The target is a ribonuclease H1 N-terminal domain-containing protein from Boletus edulis BED1.

Target sequence: MPVVTAPPVPTLLDSPVTTVKVNGQTIYRKTYKGTDFDVPKEDSEGPFYVITKGYRIGIIDNWGVASDAVTGVSGAVFCKVDTMEAALAKMLRAIDSKAAKVLEKK

Starting minibinder: SSGGSSDDDRNPDLRRNLYRIIDTALEDIERYGSPEARSLRRRFERLKAAGAPNRRLRALHEEAKAALEEAKRR

This is the structural model for those sequences.
Amino acid sequence: MPVVTAPPVPTLLDSPVTTVKVNGQTIYRKTYKGTDFDVPKEDSEGPFYVITKGYRIGIIDNWGVASDAVTGVSGAVFCKVDTMEAALAKMLRAIDSKAAKVLEKK
Amino acid sequence: SSGGSSDDDRNPDLRRNLYRIIDTALEDIERYGSPEARSLRRRFERLKAAGAPNRRLRALHEEAKAALEEAKRR
């Protein structure tokens, strides 16, 4: 039973997506184990910025938006990956390990 | 913002994250072949070598974000 506890991708892919508009931009969100996180539109080709600790957490495909979540905050954790599957795996793993955290802005 | 600026300017975790943040922006600008990329990269290296305070790194990042948006519009 190696790493079986880590593959929630099929469950997440079935979960509902909500939408929020901010300044005319559509922001999509998913929820996993009670944690909300940003996702890009389904047909995004990346690049994908995965933010596991920041003012917002999730998978964002625009650097302007992504960097706002990680700039000026101590302890921010993010990375850039090339595929949505890799991005989801990283995000879900961070939630499962309790490493995902929305940090407070000062 | 006014208060605590000296602590933020020398915070090593903020500095390391700023290095990664700026490098990420520069890599994206470079992928577009933007003419601003070389100048911005050179300024980044100079700020790193000088041990510049984090507020200067943040200012460079603002310029890099603007250059990236411009590169995308071409």

Every structure and binding effect here is a computed prediction and may be mistaken.

## Trial 1: R20K, I21F, A25V

We begin on the binder's second helix. Arg20 rests against target Phe78 and hydrogen-bonds to its backbone, Ile21 sits against target Trp63, Val70, Thr71 and Phe78, and Ala25 touches Trp63. Predicted affinity falls far below that of the parent, our best design so far, which we replace only when a variant beats it. No reliable pose emerges, and we cannot single out one substitution.

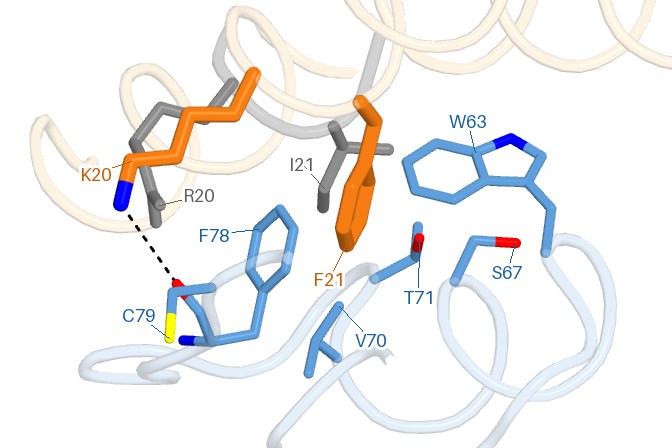
I21F and R20K near target Trp63, Val70, Thr71 and Phe78, with old side chains gray, new ones orange and target residues blue. Throughout, dashed lines are the polar contacts of just the one model drawn; the text goes by what most predictions agree on, which may be fewer bonds.

## Trial 2: R20E

Now only binder Arg20, the partner of target Phe78, changes. The variant is predicted to perform far worse than the parent. Its placement is uncertain, but glutamate may fail because it cannot donate a hydrogen bond to a backbone carbonyl.

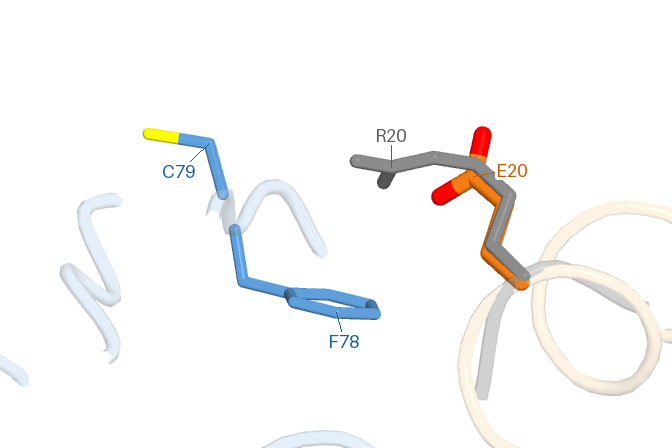
R20E, laid onto the parent's pose, beside target Phe78 and Cys79.

## Trial 3: A25F

Binder Ala25 offers just a methyl group to target Trp63. With phenylalanine there, the modelled interaction suffers. We get no dependable pose, though a whole ring is plausibly too bulky for this spot.

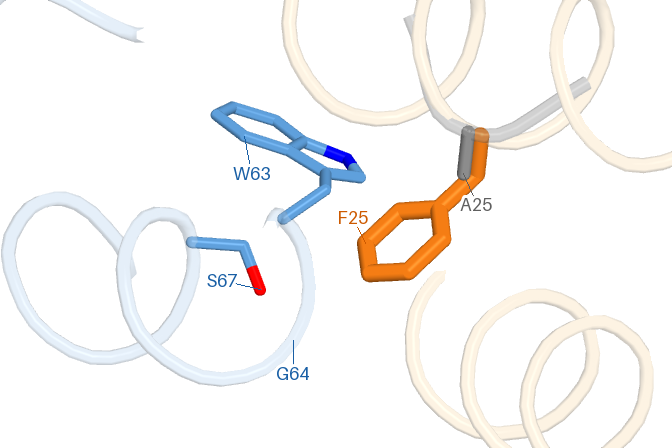
A25F near target Trp63, Gly64 and Ser67.

## Trial 4: N17D

Asn17, on the binder's second helix, only grazes target Val73 and Ala76. Predicted affinity drops sharply, and the binding position becomes uncertain. Such light contacts don't explain the loss. Perhaps the nearby target loop needs the amide's hydrogen-bond donor, or tolerates a negative charge poorly.

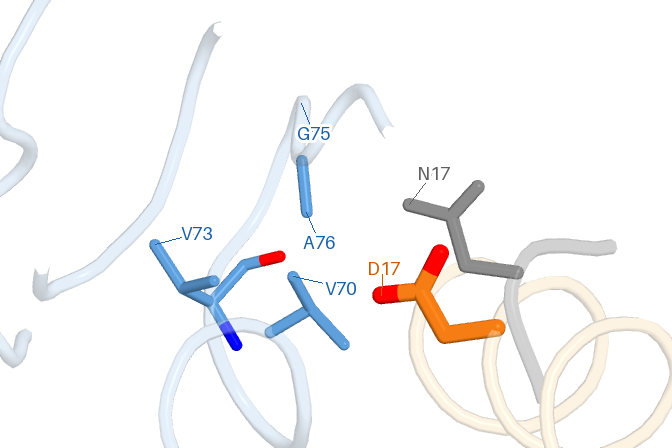
N17D near target Val70, Val73, Gly75 and Ala76.

## Trial 5: D28N, R31F, R58K

Binder Asp28 hydrogen-bonds to target Tyr49 and forms a salt bridge with target Lys80. Binder Arg31 puts a like charge near that lysine, while Arg58, on the fourth helix, brushes target Thr71. The variant performs far worse in the prediction, with no settled pose. Neutralizing Asp28 would remove the salt bridge, but the other substitutions may contribute too.

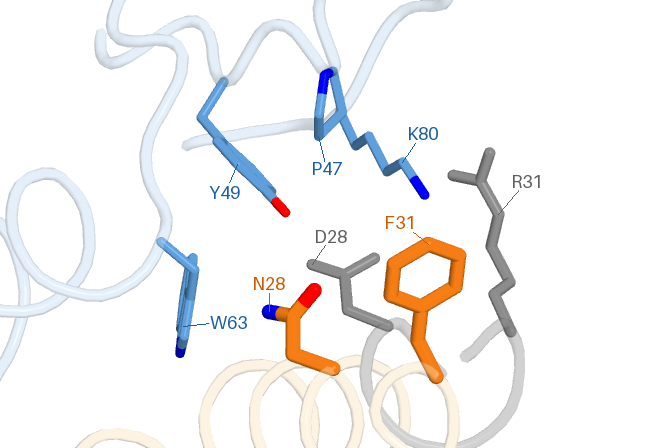
D28N and R31F near target Pro47, Tyr49, Trp63 and Lys80.

## Trial 6: L14Q, R20E, I21M

Binder Leu14 lies on the target loop of Gly72, Val73 and Ser74, Arg20 holds target Phe78, and Ile21 fills the space beside target Trp63. The computed interaction suffers badly, and no clear arrangement appears. R20E does comparable damage alone, so we learn little about its companions.

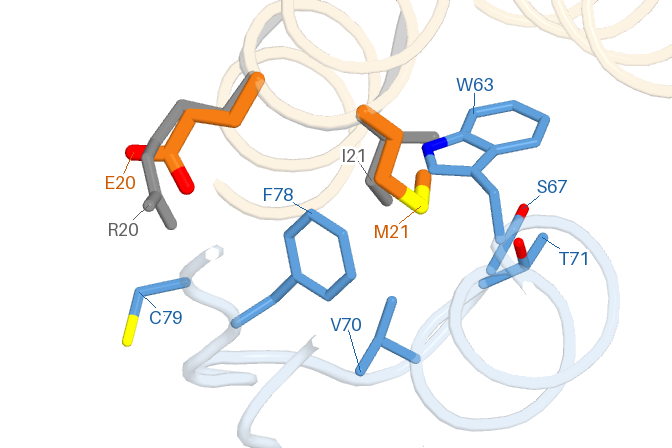
I21M and R20E near target Trp63, Val70, Thr71 and Phe78.

## Trial 7: D13L, R20W, E69Q

Binder Asp13 and Glu69 skim target Ser74 and Asn62, respectively, while Arg20 engages target Phe78. Predicted affinity is greatly diminished. Without a trustworthy pose we can only suspect that a rigid tryptophan cannot reproduce arginine's backbone hydrogen bond.

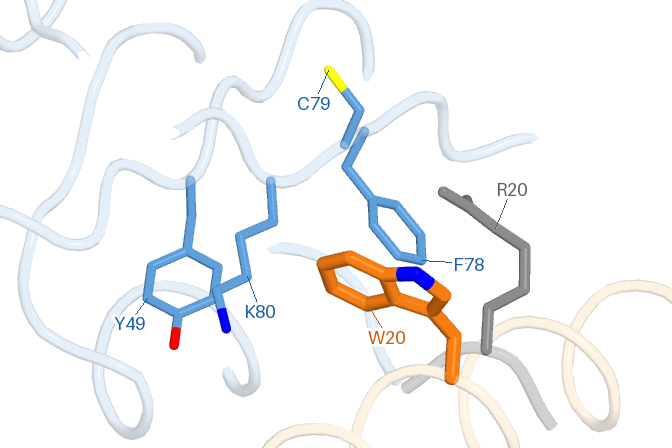
R20W near target Tyr49, Phe78, Cys79 and Lys80.

## Trial 8: R20M, H61L, E69T

Binder Arg20 hydrogen-bonds to target Phe78, His61 on the fourth helix does so to target Trp63, and Glu69 lies at the fringe, by target Asn62. This variant is expected to perform far worse, and its position is unresolved. Methionine and leucine cannot supply those polar bonds, although neither loss is isolated here.

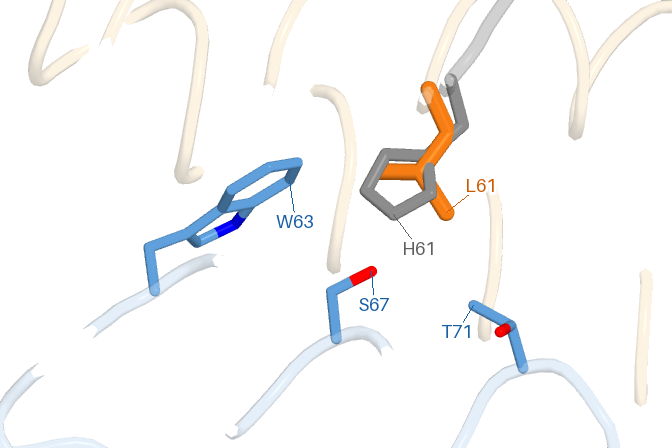
H61L near target Trp63, Ser67 and Thr71.

## Trial 9: I21K

Binder Ile21 nestles among target Trp63, Val70, Thr71 and Phe78. With lysine, the predicted interaction suffers heavily. No convincing pose remains, probably because burying a charge in this largely nonpolar patch is costly.

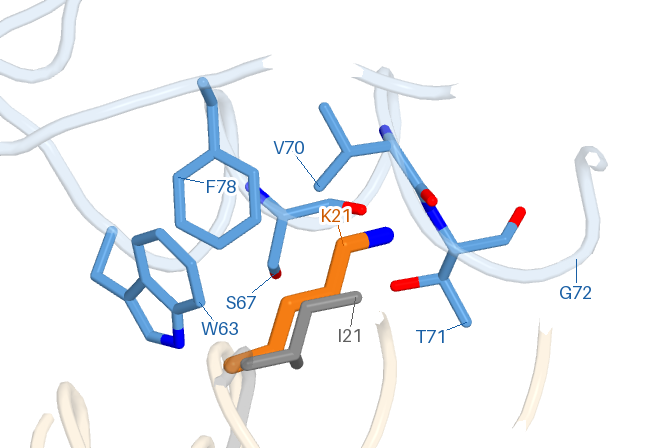
I21K, laid onto the parent's pose, among target Trp63, Val70, Thr71 and Phe78.

## Trial 10: L14N, D28H, L68W

Binder Leu14 covers the target's Gly72 loop, Asp28 pairs with target Tyr49 and Lys80, and Leu68 leans on target Trp63 from the fourth helix. Computed affinity falls steeply, leaving no reliable complex. Lost nonpolar contact, a lost salt bridge and added bulk could each be responsible.

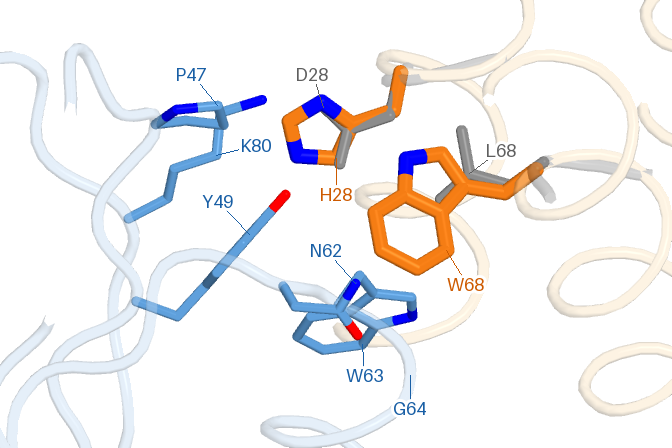
D28H and L68W, laid onto the parent's pose, near target Tyr49, Trp63 and Lys80.

## Trial 11: L68F

Here only binder Leu68, against target Trp63, changes. The variant is predicted to perform far worse than the parent, with no dependable placement. Aromatic rings often pair well, but this space seems to suit leucine's smaller, aliphatic shape.

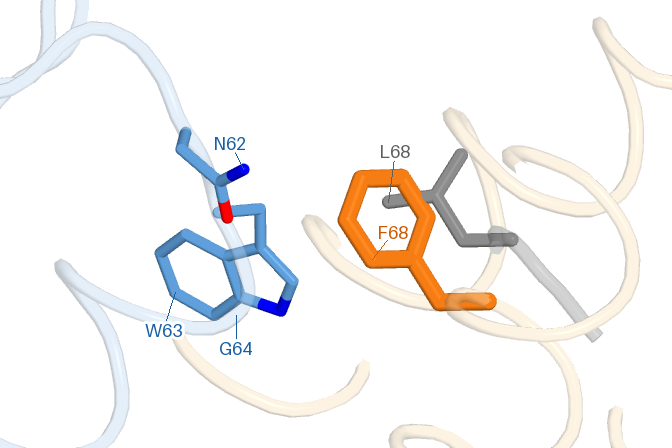
L68F near target Asn62, Trp63 and Gly64.

## Trial 12: N11Q, R20Q, K72R

Binder Asn11, in a loop, has no lasting target contact, Arg20 grips target Phe78, and Lys72 grazes target Asn62. The modelled interaction is essentially unaffected, so the parent stays. Gln11 remains unengaged, and Arg72 only brushes target Pro47, Asp61 and Asn62. Gln20 keeps both the contact with Phe78 and the backbone hydrogen bond, suggesting that positive charge is dispensable there.

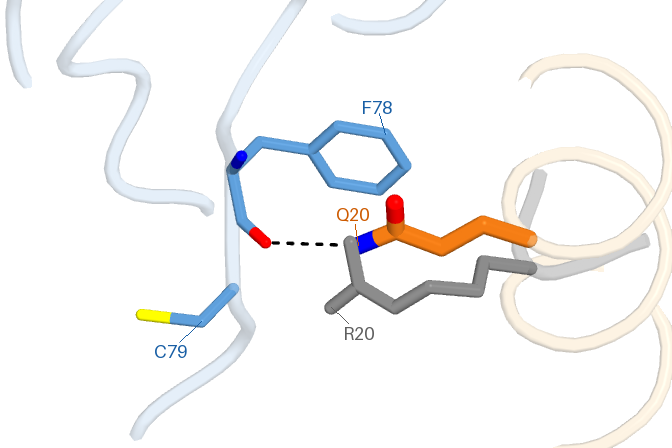
R20Q beside target Phe78 and Cys79.

## Trial 13: R20S

Binder Arg20, which reaches across to target Phe78, now becomes serine. Predicted affinity is much diminished, and the pose is uncertain. Serine can donate a hydrogen bond, but is probably too short to make the contacts that arginine and glutamine do.

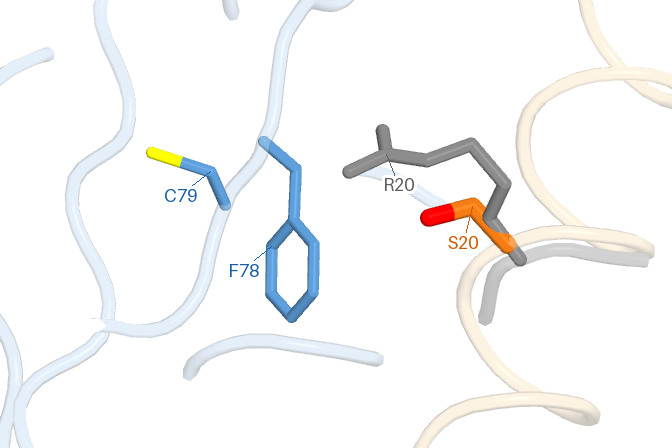
R20S beside target Phe78 and Cys79.

## Trial 14: R20Q, A25V, E27D

Binder Arg20 meets target Phe78, Ala25 meets target Trp63, and Glu27 has no steady partner. This variant is predicted to perform better and becomes the parent, carrying all three substitutions forward.

Gln20 preserves the contacts with Phe78, Val25 rests on Trp63, and Asp27 gains a salt bridge to target Lys80. The added charge pair and a modestly larger nonpolar group could both help, but we cannot divide the credit.

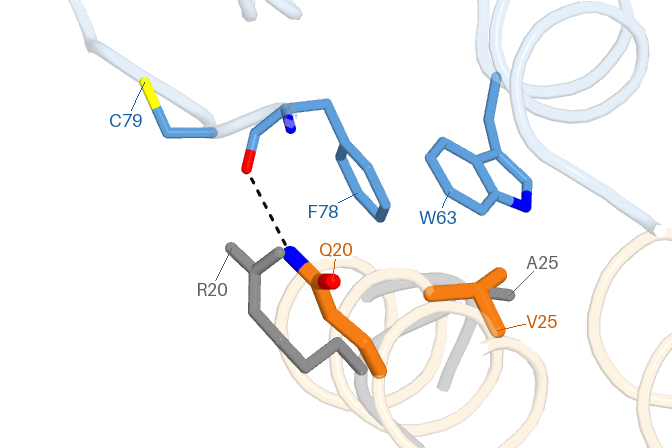
R20Q and A25V near target Trp63, Phe78 and Cys79.

## Trial 15: I21L

In the new parent, binder Ile21 still contacts target Trp63, Val70, Thr71 and Phe78. With leucine, the predicted interaction suffers. Leu21 touches the same residues, but binder Asn17 loses a hydrogen bond to the backbone of target Gly72. Moving the side chain's branch point may shift how the helix sits.

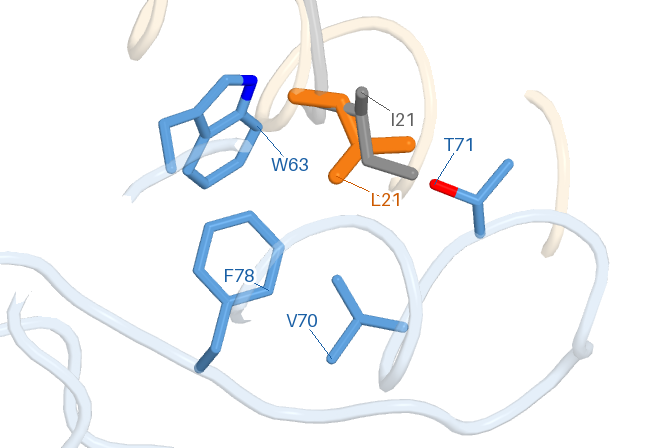
I21L among target Trp63, Val70, Thr71 and Phe78.

## Trial 16: I21V

Binder Ile21, in that same patch, now loses one carbon. Predicted affinity improves, and this variant becomes the parent.

Val21 keeps target Trp63, Thr71 and Phe78 but releases Val70. Binder Asn17 now settles against target Gly72 and binder His61 against Thr71, while binder Asp13 leaves target Ser74. Valine retains isoleucine's branching near the backbone, and its smaller size may let the neighbors seat more closely.

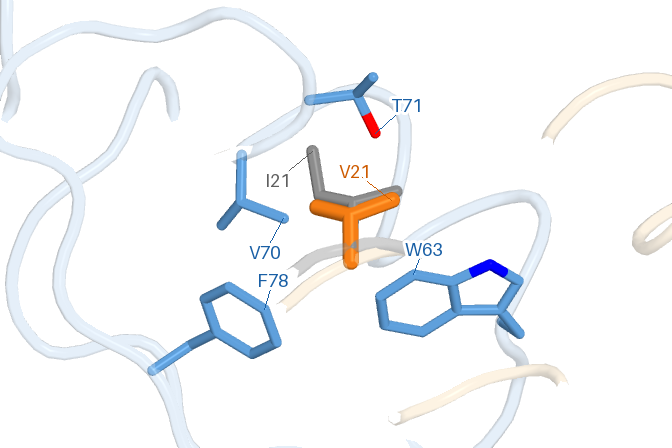
I21V among target Trp63, Val70, Thr71 and Phe78.

## Trial 17: L14I

Binder Leu14 now rests on target Gly72 and Ser74. The isoleucine variant performs better in the prediction and is carried forward. It touches the same residues, so the contacts don't explain the gain, though its shape may suit the loop better.

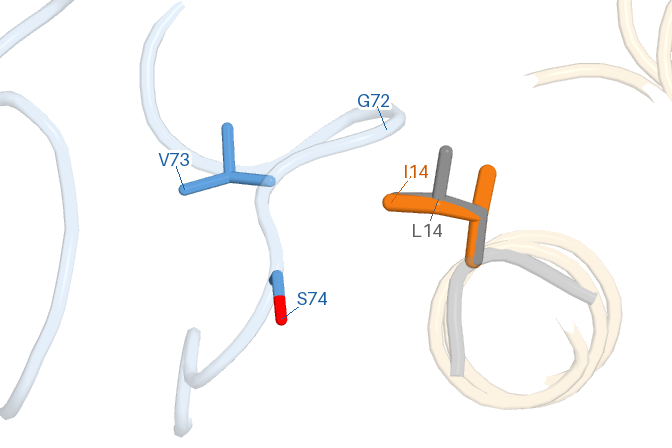
L14I beside target Gly72, Val73 and Ser74.

## What the predictions favor

That last variant is the best overall. It combines L14I, R20Q, I21V, A25V and E27D, has a confidently modelled interface, and is predicted to bind far better than the starting design.

Final sequence: SSGGSSDDDRNPDIRRNLYQVIDTVLDDIERYGSPEARSLRRRFERLKAAGAPNRRLRALHEEAKAALEEAKRR

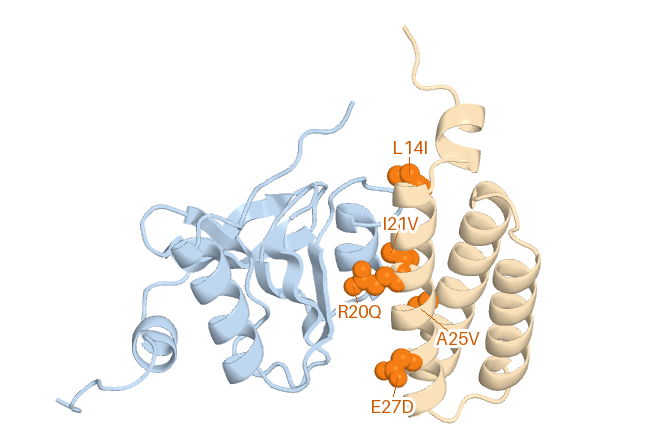
The final complex, with the target pale blue, the binder pale orange and side chains that differ from the start as orange spheres.

The predictions favor compact nonpolar side chains around target Trp63: valine at binder position 21, alanine or valine at 25, and leucine at 68. Binder Thr24, His61 and Lys65 complete that enclosure, with His61 also hydrogen-bonding to the tryptophan.

Along the target's loop and adjoining strand, they favor isoleucine at binder position 14 and well-placed hydrogen-bond donors. Binder Asn17 ends up bonded to the backbone of target Val70, Gly72 and Val73, and position 20 reaches the backbone of target Phe78 with glutamine or arginine. Binder Asp27 and Asp28 pair with target Lys80, Asp28 also bonds to target Tyr49, and binder Arg31 pairs with target Asp82, although these contacts are never tested singly.

The predictions disfavor phenylalanine at binder positions 25 and 68, lysine or leucine at 21, acids at 17 and 20, and a side chain as short as serine at 20.